The target is a DUF982 domain-containing protein from Rhizobiaceae.

Target sequence: MLTEHWSTPVRIGDSSINSPLQAHGFMMREWPNTKYLTFAEAHLAILAALDGRQSIEEARTRFVTAVLDAELDHPGFERLPTAGGLF

Starting minibinder: MSEKLKLIKIILRNLEEFAKFGFDDAEEVLELMAALDPEIRELIEKGEIDPNKYKSVEEAIEYFRKYLEENQ

All structures and effects described here come from comparing computed models, and none is measured.

The first variant, L32A, shortens a leucine in the binder's second helix that rests against target Leu37, Ala40, Glu41 and Leu44. Predicted affinity decreases sharply, and no reliable binding arrangement emerges. Alanine is probably too small to cover this patch, and the starting sequence remains the working design.

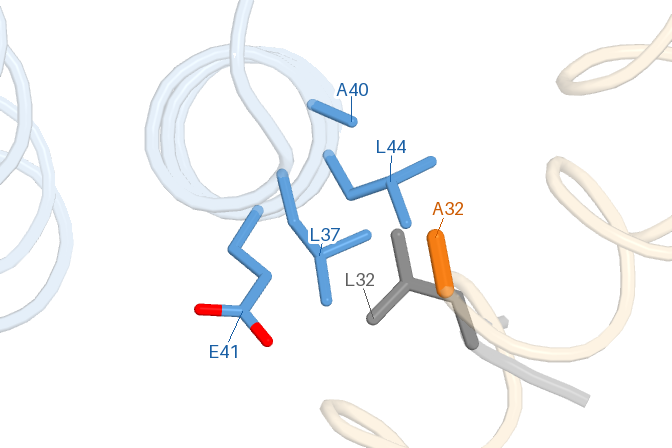
L32A beside target Leu37, Ala40, Glu41 and Leu44, with the old side chain gray, the new one orange and target residues blue. In every panel, a dashed line is a polar contact in that particular model; a bond that most other predictions lack is treated as absent in the text.

The next variant pairs F23W with L36V. The binder's loop residue Phe23 touches target Lys35 and Ala40, while its second-helix Leu36 meets target Glu41, Leu44 and Arg62. Predicted affinity increases, and both substitutions are kept. Trp23 retains the old ring's partners, and Val36 lies against target Leu44 and Ala45, with a backbone hydrogen bond to Gln54. Binder Leu32 loses target Ala40 and Leu44, so the helix may settle differently, but neither substitution can be credited alone.

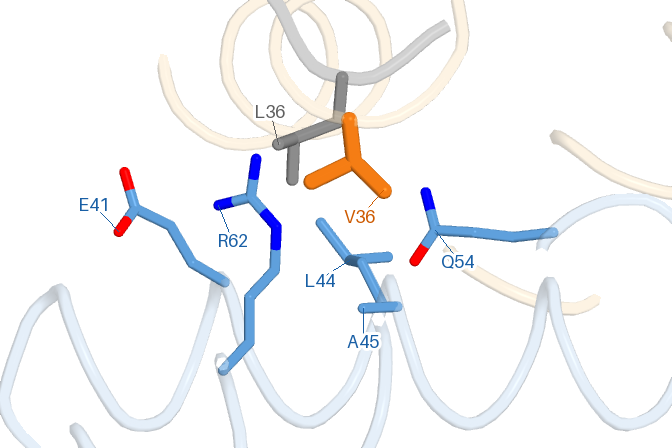
L36V among target Glu41, Leu44, Ala45, Gln54 and Arg62.

R13Y and L32M come together. Arg13, in the binder's first helix, contacts target Leu47 and forms a salt bridge with Asp51, while binder Leu32 touches target Leu37. The result is a large decrease in predicted affinity, with no dependable model of the complex. Tyrosine's inability to form the salt bridge is a plausible cause, though the methionine may contribute.

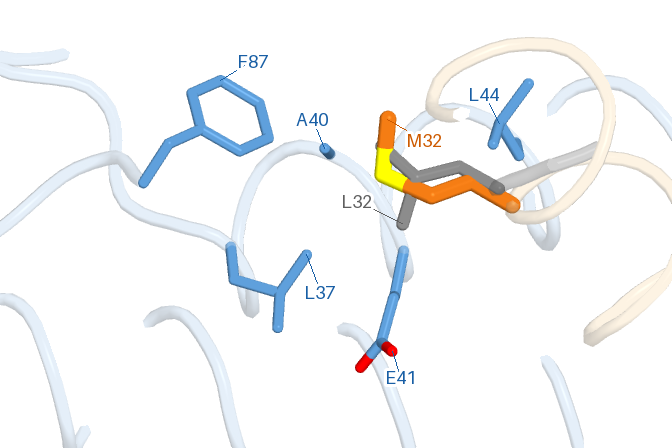
L32M with target Leu37, Ala40, Glu41 and Leu44.

I10V and E39R alter two binder neighbours of target Arg53: Ile10 lies against it from the first helix, and Glu39 forms a salt bridge with it from the third. Predicted affinity falls steeply, and the binder's placement becomes uncertain. Repulsion between the arginines could be responsible, but the valine's effect is not separable.

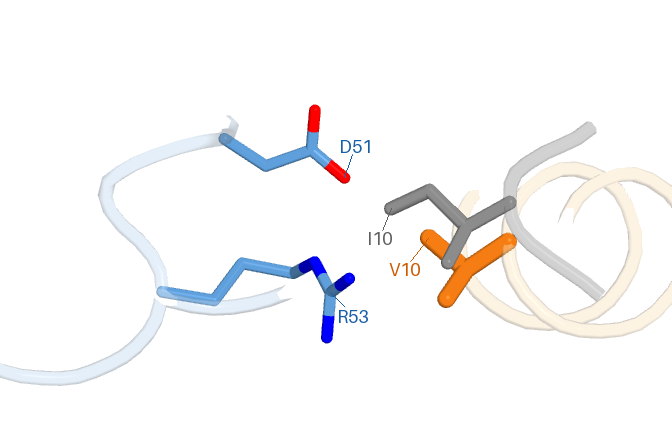
I10V near target Asp51 and Arg53.

F18M replaces a first-helix ring that contacts target Ala40, His43 and Leu44. Predicted affinity increases, and Met18 joins the working design. It keeps target Ala40 and Leu44 while giving up His43, and binder Trp23 gains contact with target Tyr36. A flexible nonpolar chain may fit this helical surface more easily than a rigid ring.

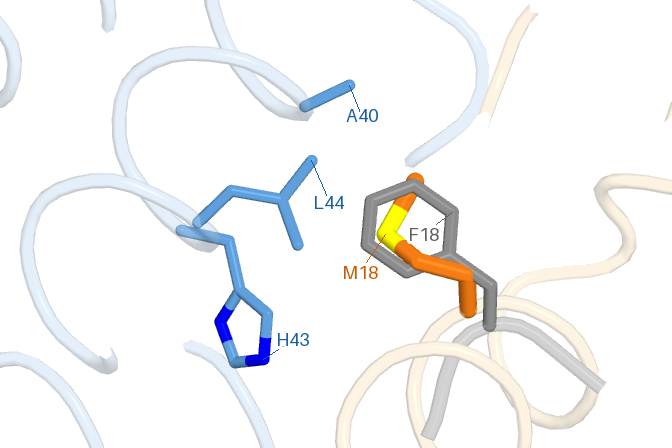
F18M against target Ala40, His43 and Leu44.

Another variant combines I10A, trimming the isoleucine beside target Arg53, with A35K, replacing a second-helix alanine that only grazes target Arg62. Predicted affinity increases greatly, and both are carried forward. The binder's new Lys35 forms a salt bridge with target Glu41, although it also approaches the positive Arg62. Binder Ala10 scarcely reaches target Asp51 and Arg53, and binder Leu7 now meets that arginine. Either the added charge pair or the extra room around Arg53 could explain the gain.

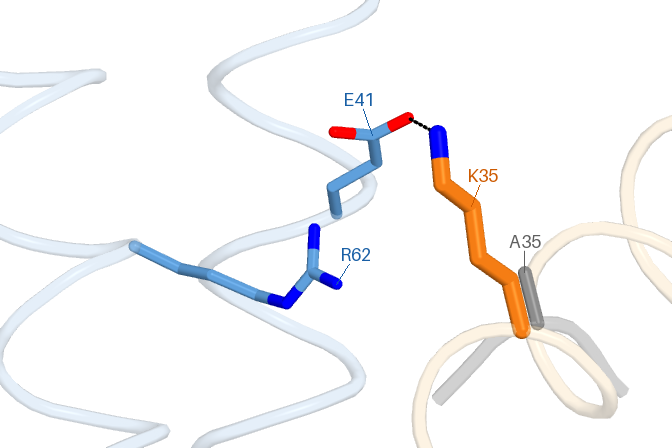
A35K with target Glu41 and Arg62.

N14F changes a first-helix asparagine resting on target Leu44. It comes with W23V, which replaces the tryptophan now touching target Lys35, Tyr36, Leu37 and Ala40 and hydrogen bonding to the backbone of Thr34. A large decrease in predicted affinity follows. Binder Phe14 reaches target His43, Leu44 and Leu47, but Val23 holds no lasting contact, and binder Arg13 loses its salt bridge. These losses apparently outweigh any benefit from the new ring.

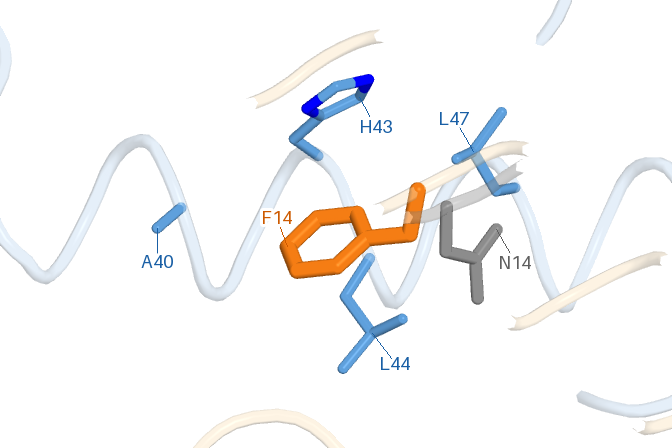
N14F facing target Ala40, His43, Leu44 and Leu47.

A10M lengthens the binder alanine at the edge of target Asp51 and Arg53. Predicted affinity decreases, even though methionine makes contact with both. Nonpolar bulk probably suits this charged spot poorly, which suggests that I10A contributes to the earlier gain.

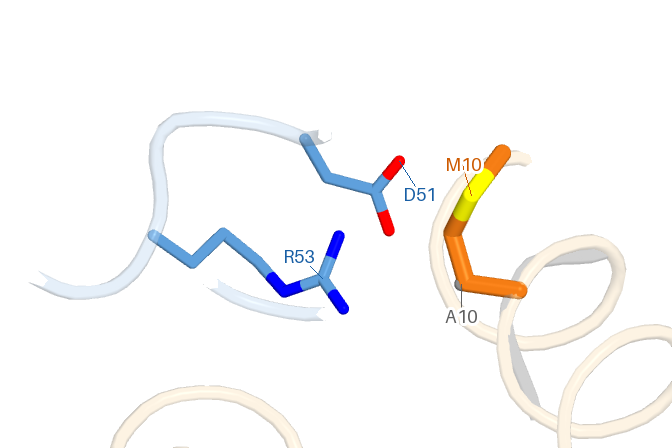
A10M beside target Asp51 and Arg53.

F21M is tried with E39R. The binder's first-helix Phe21 sits among target Met28, Thr34, Phe39 and His43, with a backbone hydrogen bond to Thr34, while binder Glu39 touches target Arg53. The pair lowers predicted affinity. Met21 keeps the ring's partners except His43, Arg39 hardly engages target Arg53, and binder Leu7 and Arg13 lose their packing against target Arg53 and Leu47, respectively. Both the missing ring and the reversed charge may matter.

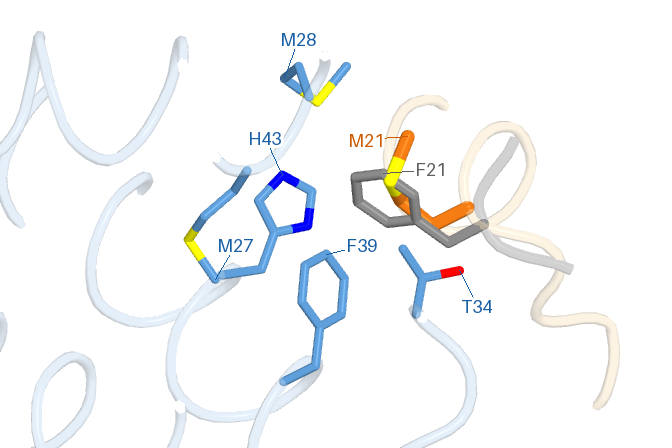
F21M among target Met27, Met28, Thr34, Phe39 and His43.

L7Y and F21V change the binder leucine next to target Arg53 and the same phenylalanine. Here predicted affinity decreases. Tyr7 still touches the arginine, and Val21 retains target Met28, Phe39 and His43 but loses Thr34. Binder Arg13 also parts from target Leu47 and Asp51. Valine may fill the ring's site incompletely, though the tyrosine could also disturb the helix's position.

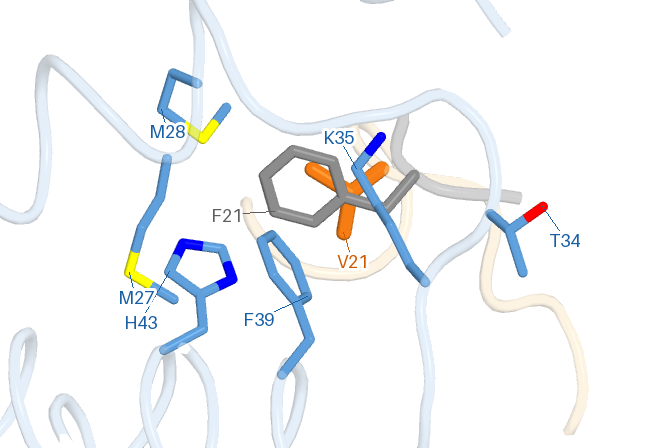
F21V with target Met28, Thr34, Phe39 and His43.

K35G removes the binder side chain that pairs with target Glu41 and lies near Arg62. Predicted affinity is essentially unchanged, and the working design keeps its lysine. Glycine makes no salt bridge and only brushes Arg62. The lysine's attraction to one neighbour may be offset by repulsion from the other, which again points to I10A as the likelier source of their joint gain.

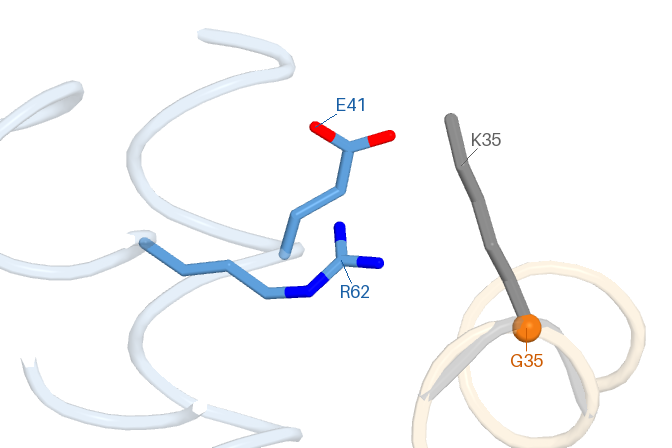
K35G near target Glu41 and Arg62.

F21I replaces the ring set among target Met28, Thr34, Phe39 and His43, while D37S replaces a binder loop aspartate that touches target Ala48 and forms a salt bridge with Arg53. Together they decrease predicted affinity greatly. Ile21 loses target Thr34, Ser37 is left with only marginal contact to target Arg53, and binder Leu7 separates from that arginine. Loosening both regions at once may account for the size of the drop.

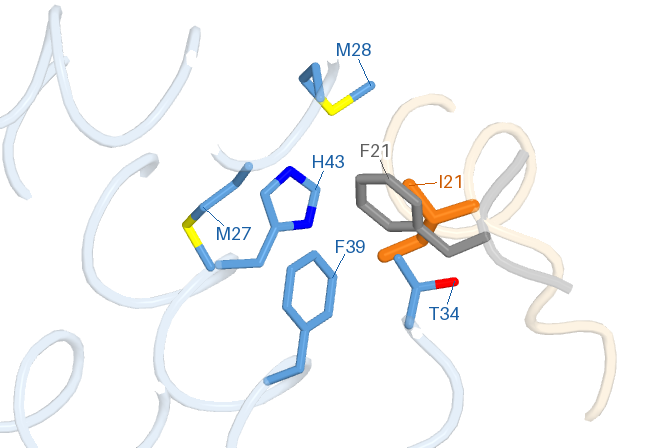
F21I, made alongside D37S, among target Met27, Met28, Thr34, Phe39 and His43.

The same F21I substitution is next paired with R13K, at the binder arginine that contacts target Leu47 and Asp51. Predicted affinity again drops sharply. Lys13 finds no stable partner despite keeping the charge, and Ile21 touches only target Thr34 and Phe39. Arginine's reach and hydrogen-bonding geometry may matter here, but the isoleucine common to both variants could explain much of the loss.

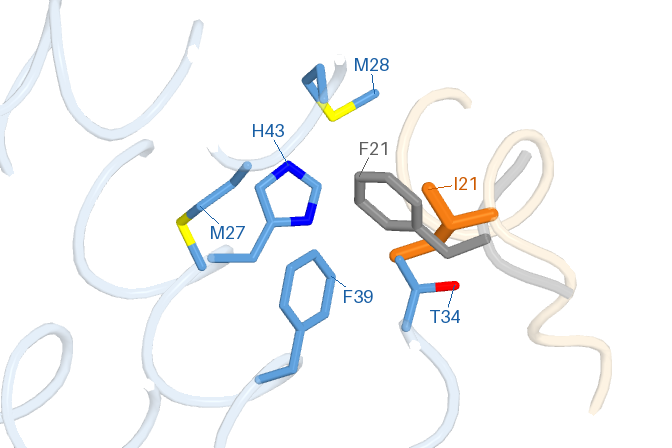
F21I, made alongside R13K, with target Met27, Met28, Thr34, Phe39 and His43.

K20M changes a first-helix lysine that just skims target Met28. Predicted affinity holds about level, and the substitution is not adopted. The methionine does settle against Met28, but this apparently peripheral contact adds little.

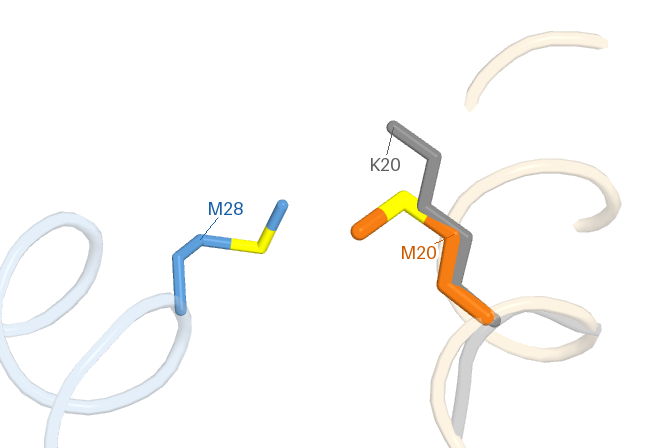
K20M next to target Met28.

P38W and E39Q fall in the binder's third helix, where Pro38 lightly touches target Arg53 and Gln54, and Glu39 lies against Arg53. The variant shows a steep decrease in predicted affinity and cannot be placed reliably on the target, so no contacts are available to explain it. Added bulk, loss of the proline's constraint and loss of negative charge are all possible causes.

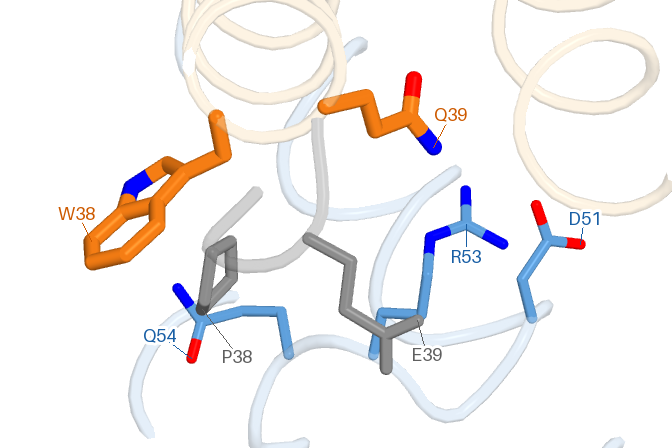
P38W and E39Q laid onto the working design's pose, near target Asp51, Arg53 and Gln54.

L32P returns to the binder leucine that now touches target Leu37 and Glu41. Predicted affinity stays about the same, and leucine is retained. Proline contacts target Leu37 and Leu44, while binder Phe21 gains target Met27 and binder Val36 gains target Glu41. Proline often disrupts helices, but its ring may supply nonpolar surface that alanine lacks. The substitutions adopted since L32A may also make this position less critical.

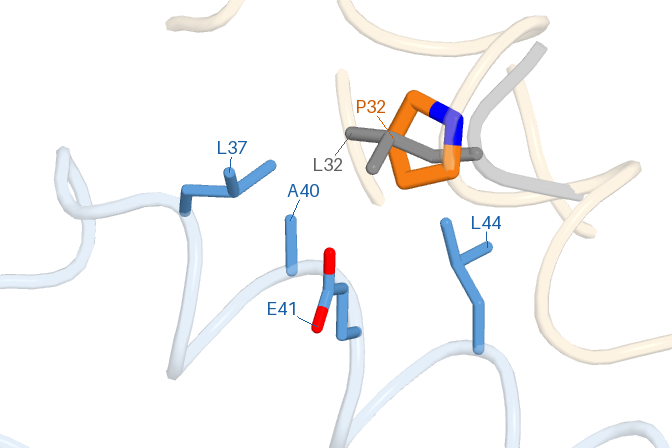
L32P beside target Leu37, Ala40, Glu41 and Leu44.

The best design overall carries I10A, F18M, F23W, A35K and L36V. Its predicted affinity is far higher than the starting design's, and its interface is modelled with confidence.

Final sequence: MSEKLKLIKAILRNLEEMAKFGWDDAEEVLELMAKVDPEIRELIEKGEIDPNKYKSVEEAIEYFRKYLEENQ

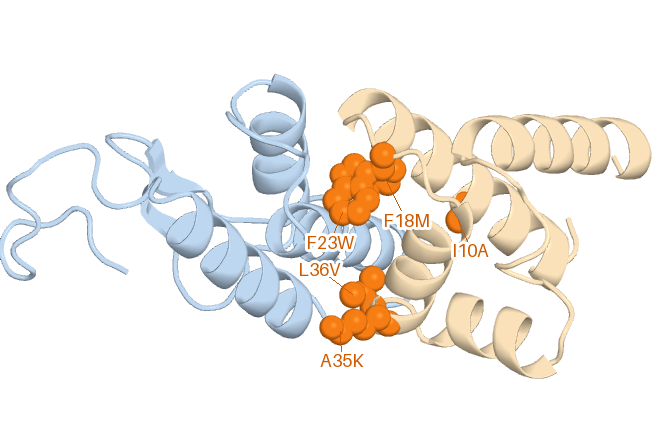
The final complex, with the target pale blue, the binder pale orange and the substituted side chains as orange spheres.

Against this target, the predictions favor moderately sized nonpolar side chains over the helical face bearing Leu37, Ala40, Leu44 and Ala45, supplied by binder Met18, Leu32, Met33 and Val36. Beside these they favor aromatic residues: Phe21 against target Met28, Thr34, Phe39 and His43, and Trp23 along the target loop from Thr34 to Tyr36. Every variant that removes either ring system lowers predicted affinity, although each carries another substitution too.

The favored polar contacts join binder Arg13 to target Asp51, binder Asp37 to target Arg53, and binder Glu17, which is never varied, to target His24 and His43. Around target Arg53, the models prefer a small residue at binder position 10 and acidic ones at 37 and 39, whereas binder positions 20 and 35 tolerate the changes tried. The predictions argue against bulk at position 10 and, at least in the starting design, alanine at 32. On the weaker evidence of paired substitutions, they also discourage replacing Arg13 or removing negative charge near target Arg53.